# Fitting a nanobody to a DUF1840 domain-containing protein

How can one binder satisfy both a polar, serine-rich loop and the hydrophobic side chains beside it? This site on a DUF1840 domain-containing protein presents both. Burying nonpolar surface is generally favorable, but polar groups that lose their water need new hydrogen-bond partners.

The target sequence is: MLYTFKSSSSADVLMLGDAAKNLIAIMGKDPTGTQGIVTVEQLPDAITRLRTAIDEDRARQAELERQRSEKDDIADREAGRTGMAAPVGLAQRAWPLLDMLETAHKDAVPVVWGV

The starting nanobody, our first working design, is: EVQLVESGGGLVQPGGSLRLSCAASGRTDSIVIMAWYRQAPGKGRELVAGILLKDTPFYADSVKGRFTISRDNAKNTLYLQMNSLRPEDTAVYYCVAFVRNLGPNPPSRRGFLAYWGQGTLVTVSS

The two are predicted to dock like this:
Amino acid sequence: MLYTFKSSSSADVLMLGDAAKNLIAIMGKDPTGTQGIVTVEQLPDAITRLRTAIDEDRARQAELERQRSEKDDIADREAGRTGMAAPVGLAQRAWPLLDMLETAHKDAVPVVWGV
Amino acid sequence: EVQLVESGGGLVQPGGSLRLSCAASGRTDSIVIMAWYRQAPGKGRELVAGILLKDTPFYADSVKGRFTISRDNAKNTLYLQMNSLRPEDTAVYYCVAFVRNLGPNPPSRRGFLAYWGQGTLVTVSS
């Protein structure tokens, strides 16, 4: 299911349903509804929630990569292999919505979805 | 294109009431949000209340419990019933319609187009 986030300050942000529901929940909104809104007064809290979640995910991914790279470096030295590519993180999925929220905050307009 | 005409502003004493109206005309079938914003002298524009689609109201915290927004969909008219008015409610009140920006040709930088009315002055003074 494709979600479309809309604002008068930005172009649409399109997102697949599971990623969209996750971000809606992080913003403190109901992910089970068909439509929703971040009002102008709610934008600072939604932005803060998303930024915090992104930072926490980056820290978690960096720690997991350190632990895995230590194990893989030992195994790779024994086998002569190189490291592995990192998975896509929350920041990459959330960045377009975060940019939309920040622009909407600057312009004092809401962000809506499901419309 | 959407045109908006506000009415109902005026002078009222603290604790009094006013009802604002905003009649919408033009391509009203693409309206997603109708809302009221206000701007006090020397301050930025702030949201007061709005309706998402035809039936989901939302309010700024400063007006919850005092203001009621409604829409007559047959007349494409938005109303704001303002009760228990305070001096800090003094402002020019603007009606706005956020309209779905249809079609990517030419590509749009905005998901909504915003159409604003001319504003109606509300003064709350002893």

All structures and binding effects here come from a prediction model, so they are presumably sensible guesses but are not measurements. Numbering is sequential along each chain and follows no antibody scheme.

## 1. R110->K

What happens when lysine replaces R110 in the binder's CDR3 loop?

The modelled interaction gets much stronger, and this variant becomes the working design. Lysine keeps the positive charge and lies against target S8, S9 and S10, just as arginine does. Elsewhere, binder D61 gains contact with target E41, while binder R45 loses its hydrogen bond to the backbone of target D107. These changes do not explain so large a gain.

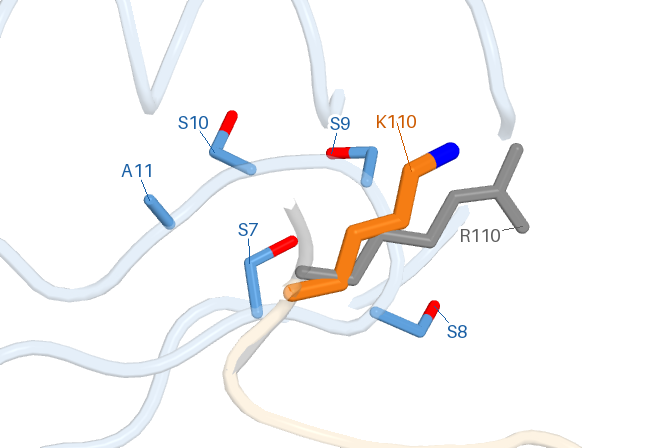
R110->K beside target S7 to A11, with the old side chain gray, the new one orange and target residues blue. The close-ups each come from a single predicted structure, whose polar contacts are dashed; some don't hold up in repeat predictions, and the text doesn't count them.

## 2. F98->Y and G111->K

How does the binder fare with both F98->Y and G111->K in CDR3?

The pair is predicted to be severely damaging and is dropped. In the working design, F98 rests against target S8, V109 and P110, while G111 makes backbone hydrogen bonds with target S7 and S10. The variant has no reliable placement on the target, and either substitution could be responsible.

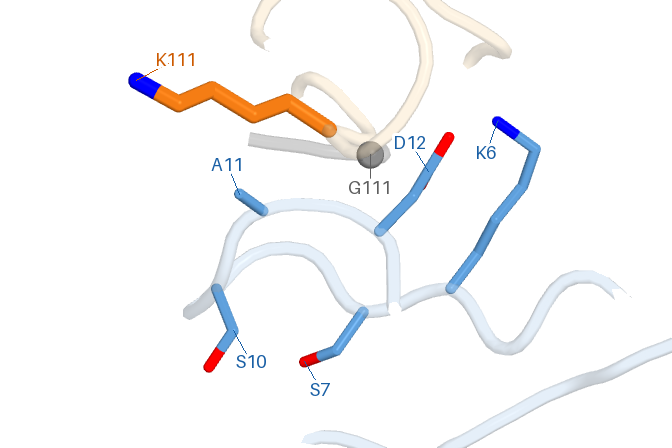
G111->K overlaid on the working design's pose, near target K6, S7, S10, A11 and D12.

## 3. F98->Y

What does F98->Y do to the binder by itself?

The modelled interaction gets much weaker, so F98 stays. Tyrosine adds only a hydroxyl, yet no dependable complex emerges. The space by target S8, V109 and P110 may offer that group neither room nor a partner. This substitution is enough to account for the previous result, leaving the effect of G111->K unknown.

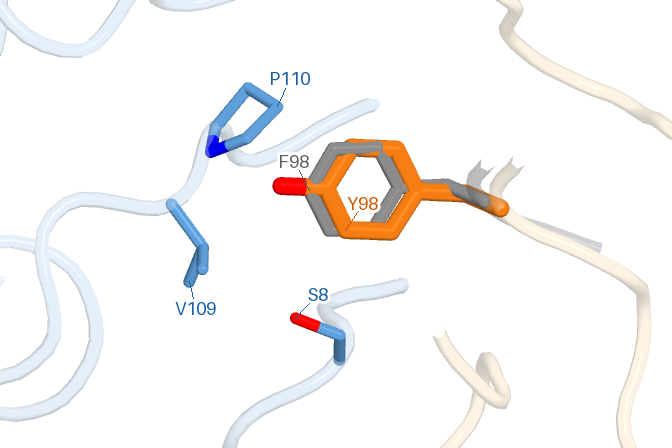
F98->Y with target S8, V109 and P110.

## 4. F112->V

What follows when the binder's F112, in CDR3, becomes valine?

The substitution is predicted to be damaging and is not kept. Phenylalanine touches target K6, S7, S8, V112 and V115, and its backbone hydrogen-bonds to that of S7. Valine retains only the K6 and S8 contacts. Binder G111 also loses its bond to target S7, and binder D61 its bond and packing with target E41.

Binder V32 now reaches target V112, and binder K110 bonds to the backbone of target S8, but these gains apparently fall short. Valine, which is short and branches next to the backbone, may seat this stretch poorly.

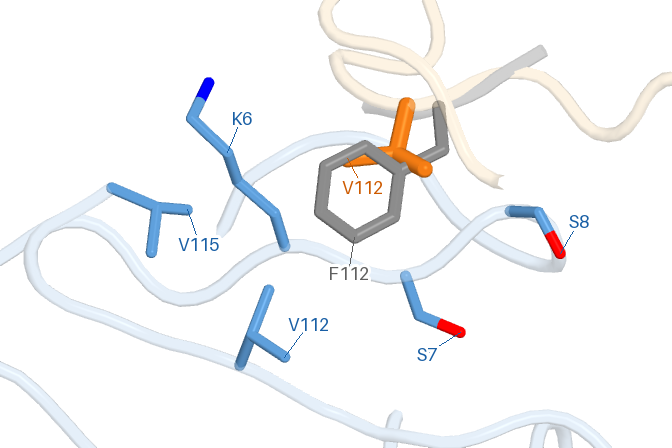
F112->V among target K6, S7, S8, V112 and V115.

## 5. I33->P

How does proline serve in place of I33 in the binder's CDR1?

The modelled interaction weakens sharply, and I33 is retained. Isoleucine sits against target P110, whereas the variant cannot be placed with confidence. Proline restricts the backbone and removes its amide hydrogen, so it may distort the loop as well as give up a hydrophobic contact.

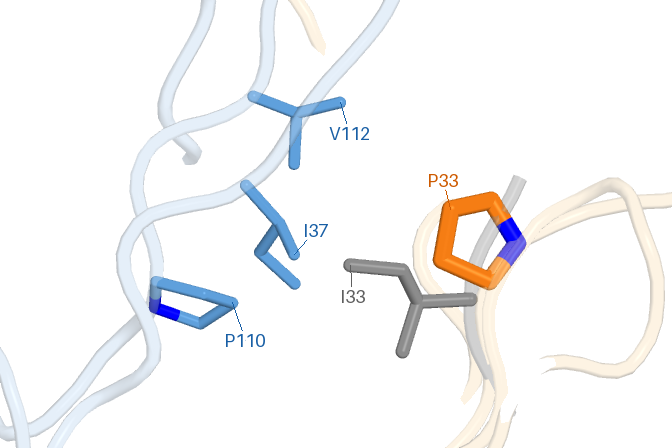
I33->P overlaid on the working design's pose, near target I37, P110 and V112.

## 6. F112->Q

What is the effect of glutamine in place of binder F112?

It is predicted to be highly damaging, and the working design stands. The nanobody adopts a different pose, in which Q112 has no consistent contact with the target. A polar amide is probably a poor match for the nonpolar surface that phenylalanine covers around target V112.

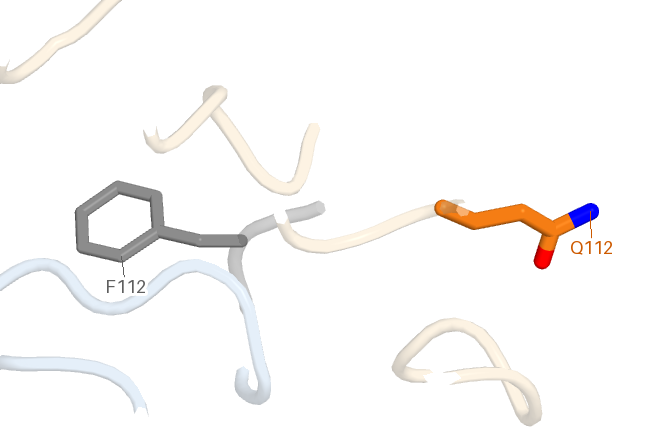
F112->Q with the earlier binder overlaid on the variant's pose and no target residue in view.

## 7. V32->W

Suppose the binder's V32, in CDR1, becomes tryptophan: what changes?

The modelled interaction becomes far weaker, so the variant is set aside. Valine makes a compact hydrophobic contact with target V115. The much larger indole may not fit there, although without a trustworthy pose a clash remains an inference.

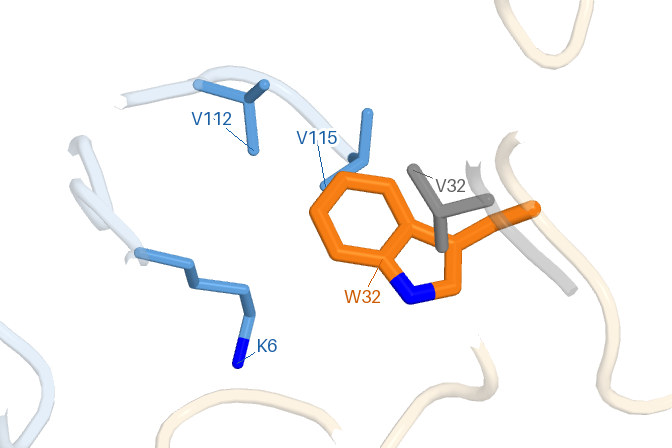
V32->W near target K6, V112 and V115.

## 8. G111->W

How does the binder respond to tryptophan in place of G111?

The prediction is severe damage, and glycine stays. G111 pairs its backbone with those of target S7 and S10, while the variant finds no convincing bound arrangement. Such a close approach plausibly leaves little room for a bulky side chain, or requires backbone angles that favor glycine.

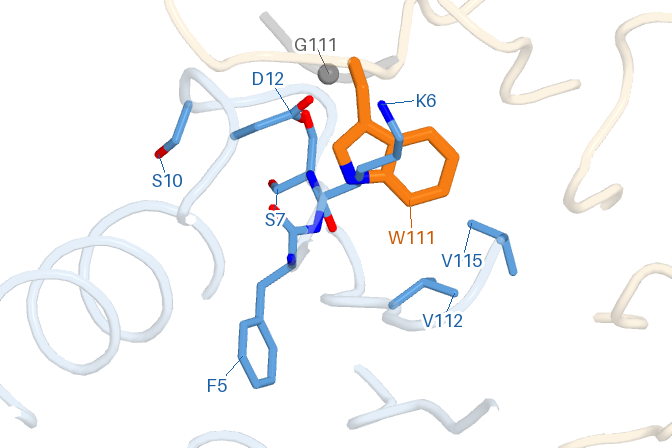
G111->W overlaid on the working design's pose, with target residues including K6, S7, S10 and D12.

## 9. F98->S

What if binder F98 shrinks to serine?

The modelled interaction gets much weaker, and the substitution is rejected. No well-defined complex is predicted. Serine probably cannot cover target V109 and P110 as the ring does. Together with the tyrosine result, this suggests a need for both bulk and a nonpolar tip.

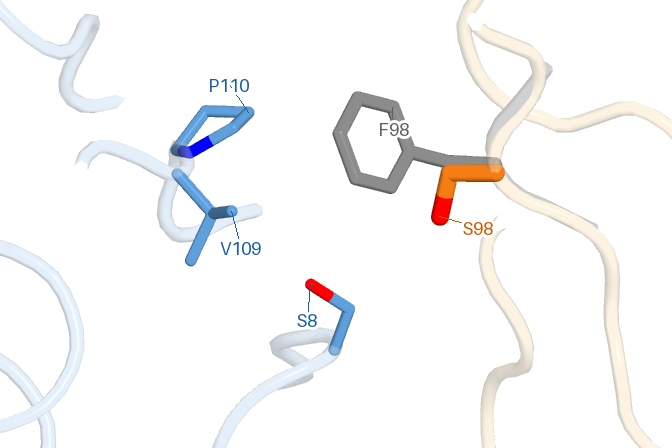
F98->S overlaid on the working design's pose, beside target S8, V109 and P110.

## 10. V32->L and I33->L

What comes of combining V32->L and I33->L in the binder's CDR1?

Together they are predicted to be very damaging, and neither is kept. The original residues meet target V115 and P110, respectively, but the variant's position is uncertain. Leucine preserves hydrophobicity while moving the branch point outward, so shape may matter here. The two effects cannot be separated.

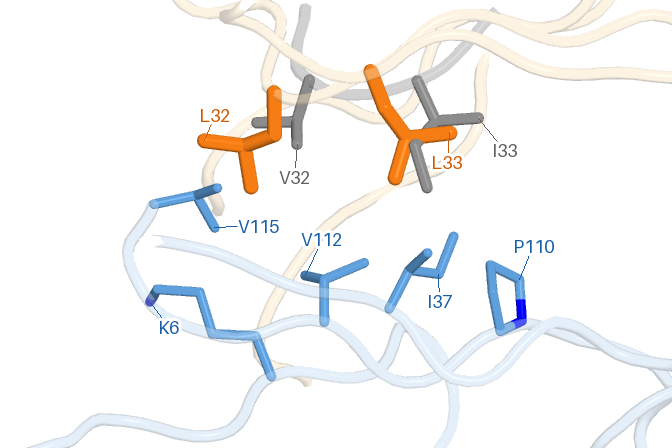
V32->L and I33->L with target K6, I37, P110, V112 and V115.

## 11. R109->V

Where does replacing R109 with valine in CDR3 leave the binder?

Its modelled interaction is far weaker, so arginine remains. R109 only grazes target S10, A11 and D12, yet the variant has no reliable pose. Those light contacts do not explain the loss. Arginine might support the loop's shape or offer useful charge near the acidic target D12.

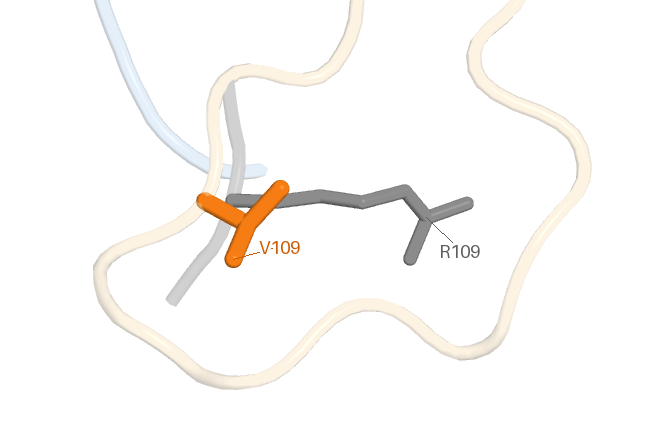
R109->V, with no target residue near enough to draw.

## 12. F98->Q and F112->H

What results when the binder carries both F98->Q and F112->H?

The combination is predicted to be heavily damaging and is discarded. Both phenylalanines touch target S8, and between them they cover target V109, P110, V112 and V115. With these more polar replacements, no credible complex appears. Lost hydrophobic packing would fit the earlier results at both positions, though each substitution's share is unknown.

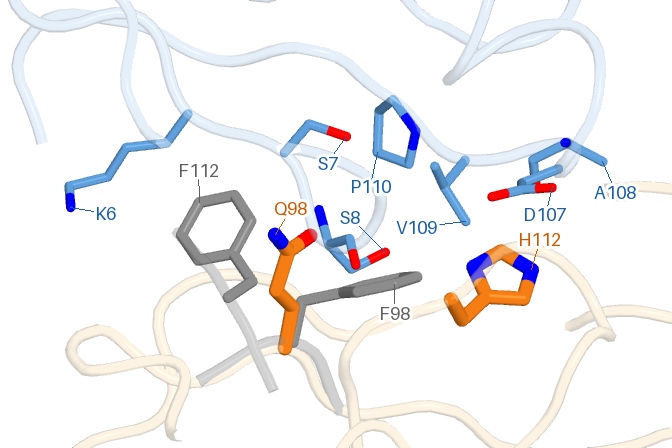
F98->Q and F112->H overlaid on the working design's pose, near target K6 to S8 and D107 to P110.

## 13. L52->F and P107->T

How do L52->F in CDR2 and P107->T in CDR3 affect the binder?

The pair is predicted to be advantageous, and both enter the working design. F52 keeps leucine's contacts with target I37 and V112 and extends to G36 and V115. T107 settles against target L14, whereas proline only brushes target A11. Neighboring binder P106 gains packing and a backbone hydrogen bond with target D12.

In exchange, binder L53 leaves target V115, binder D61 loses its bond and packing with target E41, and binder R109 nears the like charge of target K6. Broader hydrophobic coverage and a less constrained CDR3 could each help, but neither substitution is tested alone.

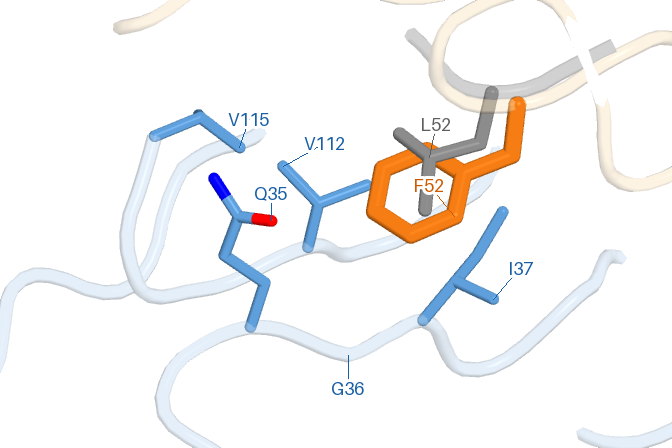
L52->F with target Q35, G36, I37, V112 and V115.

## 14. F112->L

What does leucine do in place of binder F112?

The modelled interaction gets stronger, making this the working design. Leucine gives up target V115 but keeps K6, S7, S8 and V112, along with the backbone bond to S7. Binder V32 picks up contact with target V112, and binder A60 with target E41.

An aromatic ring therefore seems unnecessary. Leucine reaches farther than valine and lacks glutamine's polarity, which may let it fill the space while preserving the backbone pairing.

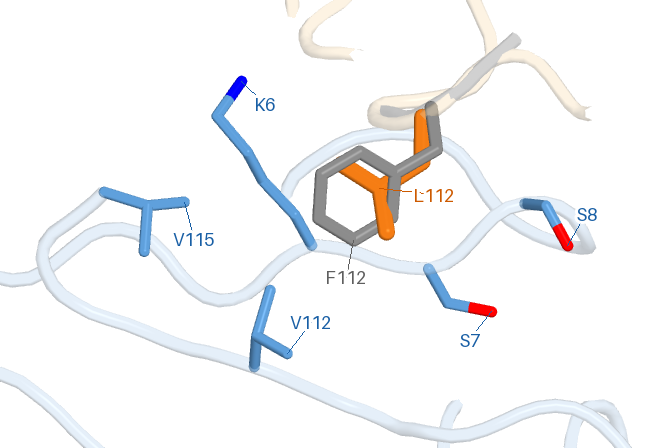
F112->L among target K6, S7, S8, V112 and V115.

## 15. T107->D

What happens when binder T107 becomes a negatively charged aspartate?

The substitution is predicted to be tolerated, with essentially no change, and the working design keeps threonine. In that design T107 only skims target A11, D12 and L14. Aspartate makes no lasting contact, and binder P106 loses its backbone bond to target D12, suggesting that this edge of the interface contributes little.

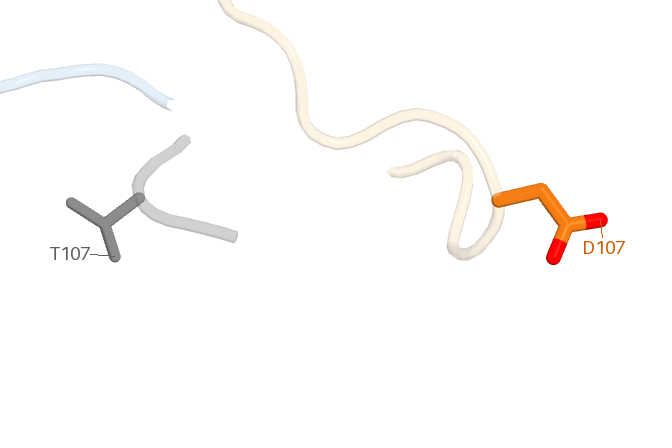
T107->D with the earlier binder overlaid on the variant's pose and no target residue in view.

## What this target wants from a binder

The best design is variant 14, which carries L52->F, P107->T, R110->K and F112->L. Its interface is confidently modelled, and its predicted interaction is much stronger than that of the start.

Its sequence is: EVQLVESGGGLVQPGGSLRLSCAASGRTDSIVIMAWYRQAPGKGRELVAGIFLKDTPFYADSVKGRFTISRDNAKNTLYLQMNSLRPEDTAVYYCVAFVRNLGPNPTSRKGLLAYWGQGTLVTVSS

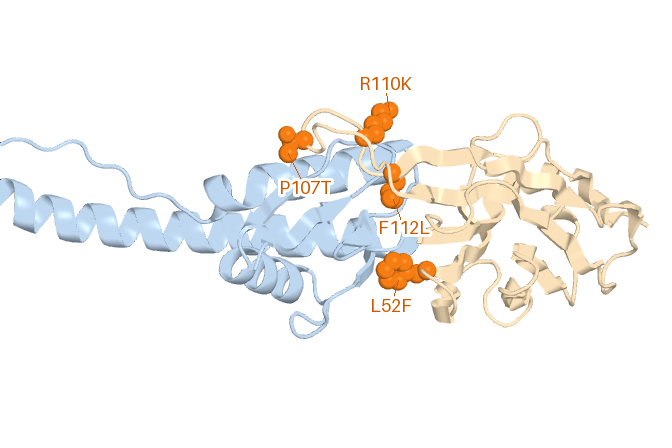
The whole final complex, with the target pale blue, the binder pale orange and side chains that differ from the start as orange spheres.

The predictions favor a CDR3 that meets the target's serine-rich loop backbone to backbone, through binder G111 and L112. They prefer glycine at 111, a nonpolar side chain with leucine's reach at 112, and lysine over arginine at 110. Binder R109 is worth keeping despite its sparse contacts.

Around this polar pairing, they favor closely fitted hydrophobic groups: binder F98 against target V109 and P110, binder I33 against P110, and binder V32 against target V112 and V115. Binder F52, favored in combination with T107, spans target G36, I37, V112 and V115. The binder's framework adds contacts through Y37, L47, F58 and A60, whose preferences are untested.

The predictions argue against polar replacements at binder positions 98 and 112, valine at 109 or 112, tryptophan at 32 or 111, proline at 33, and paired leucines at 32 and 33. Position 107 appears more forgiving, accepting either threonine or aspartate.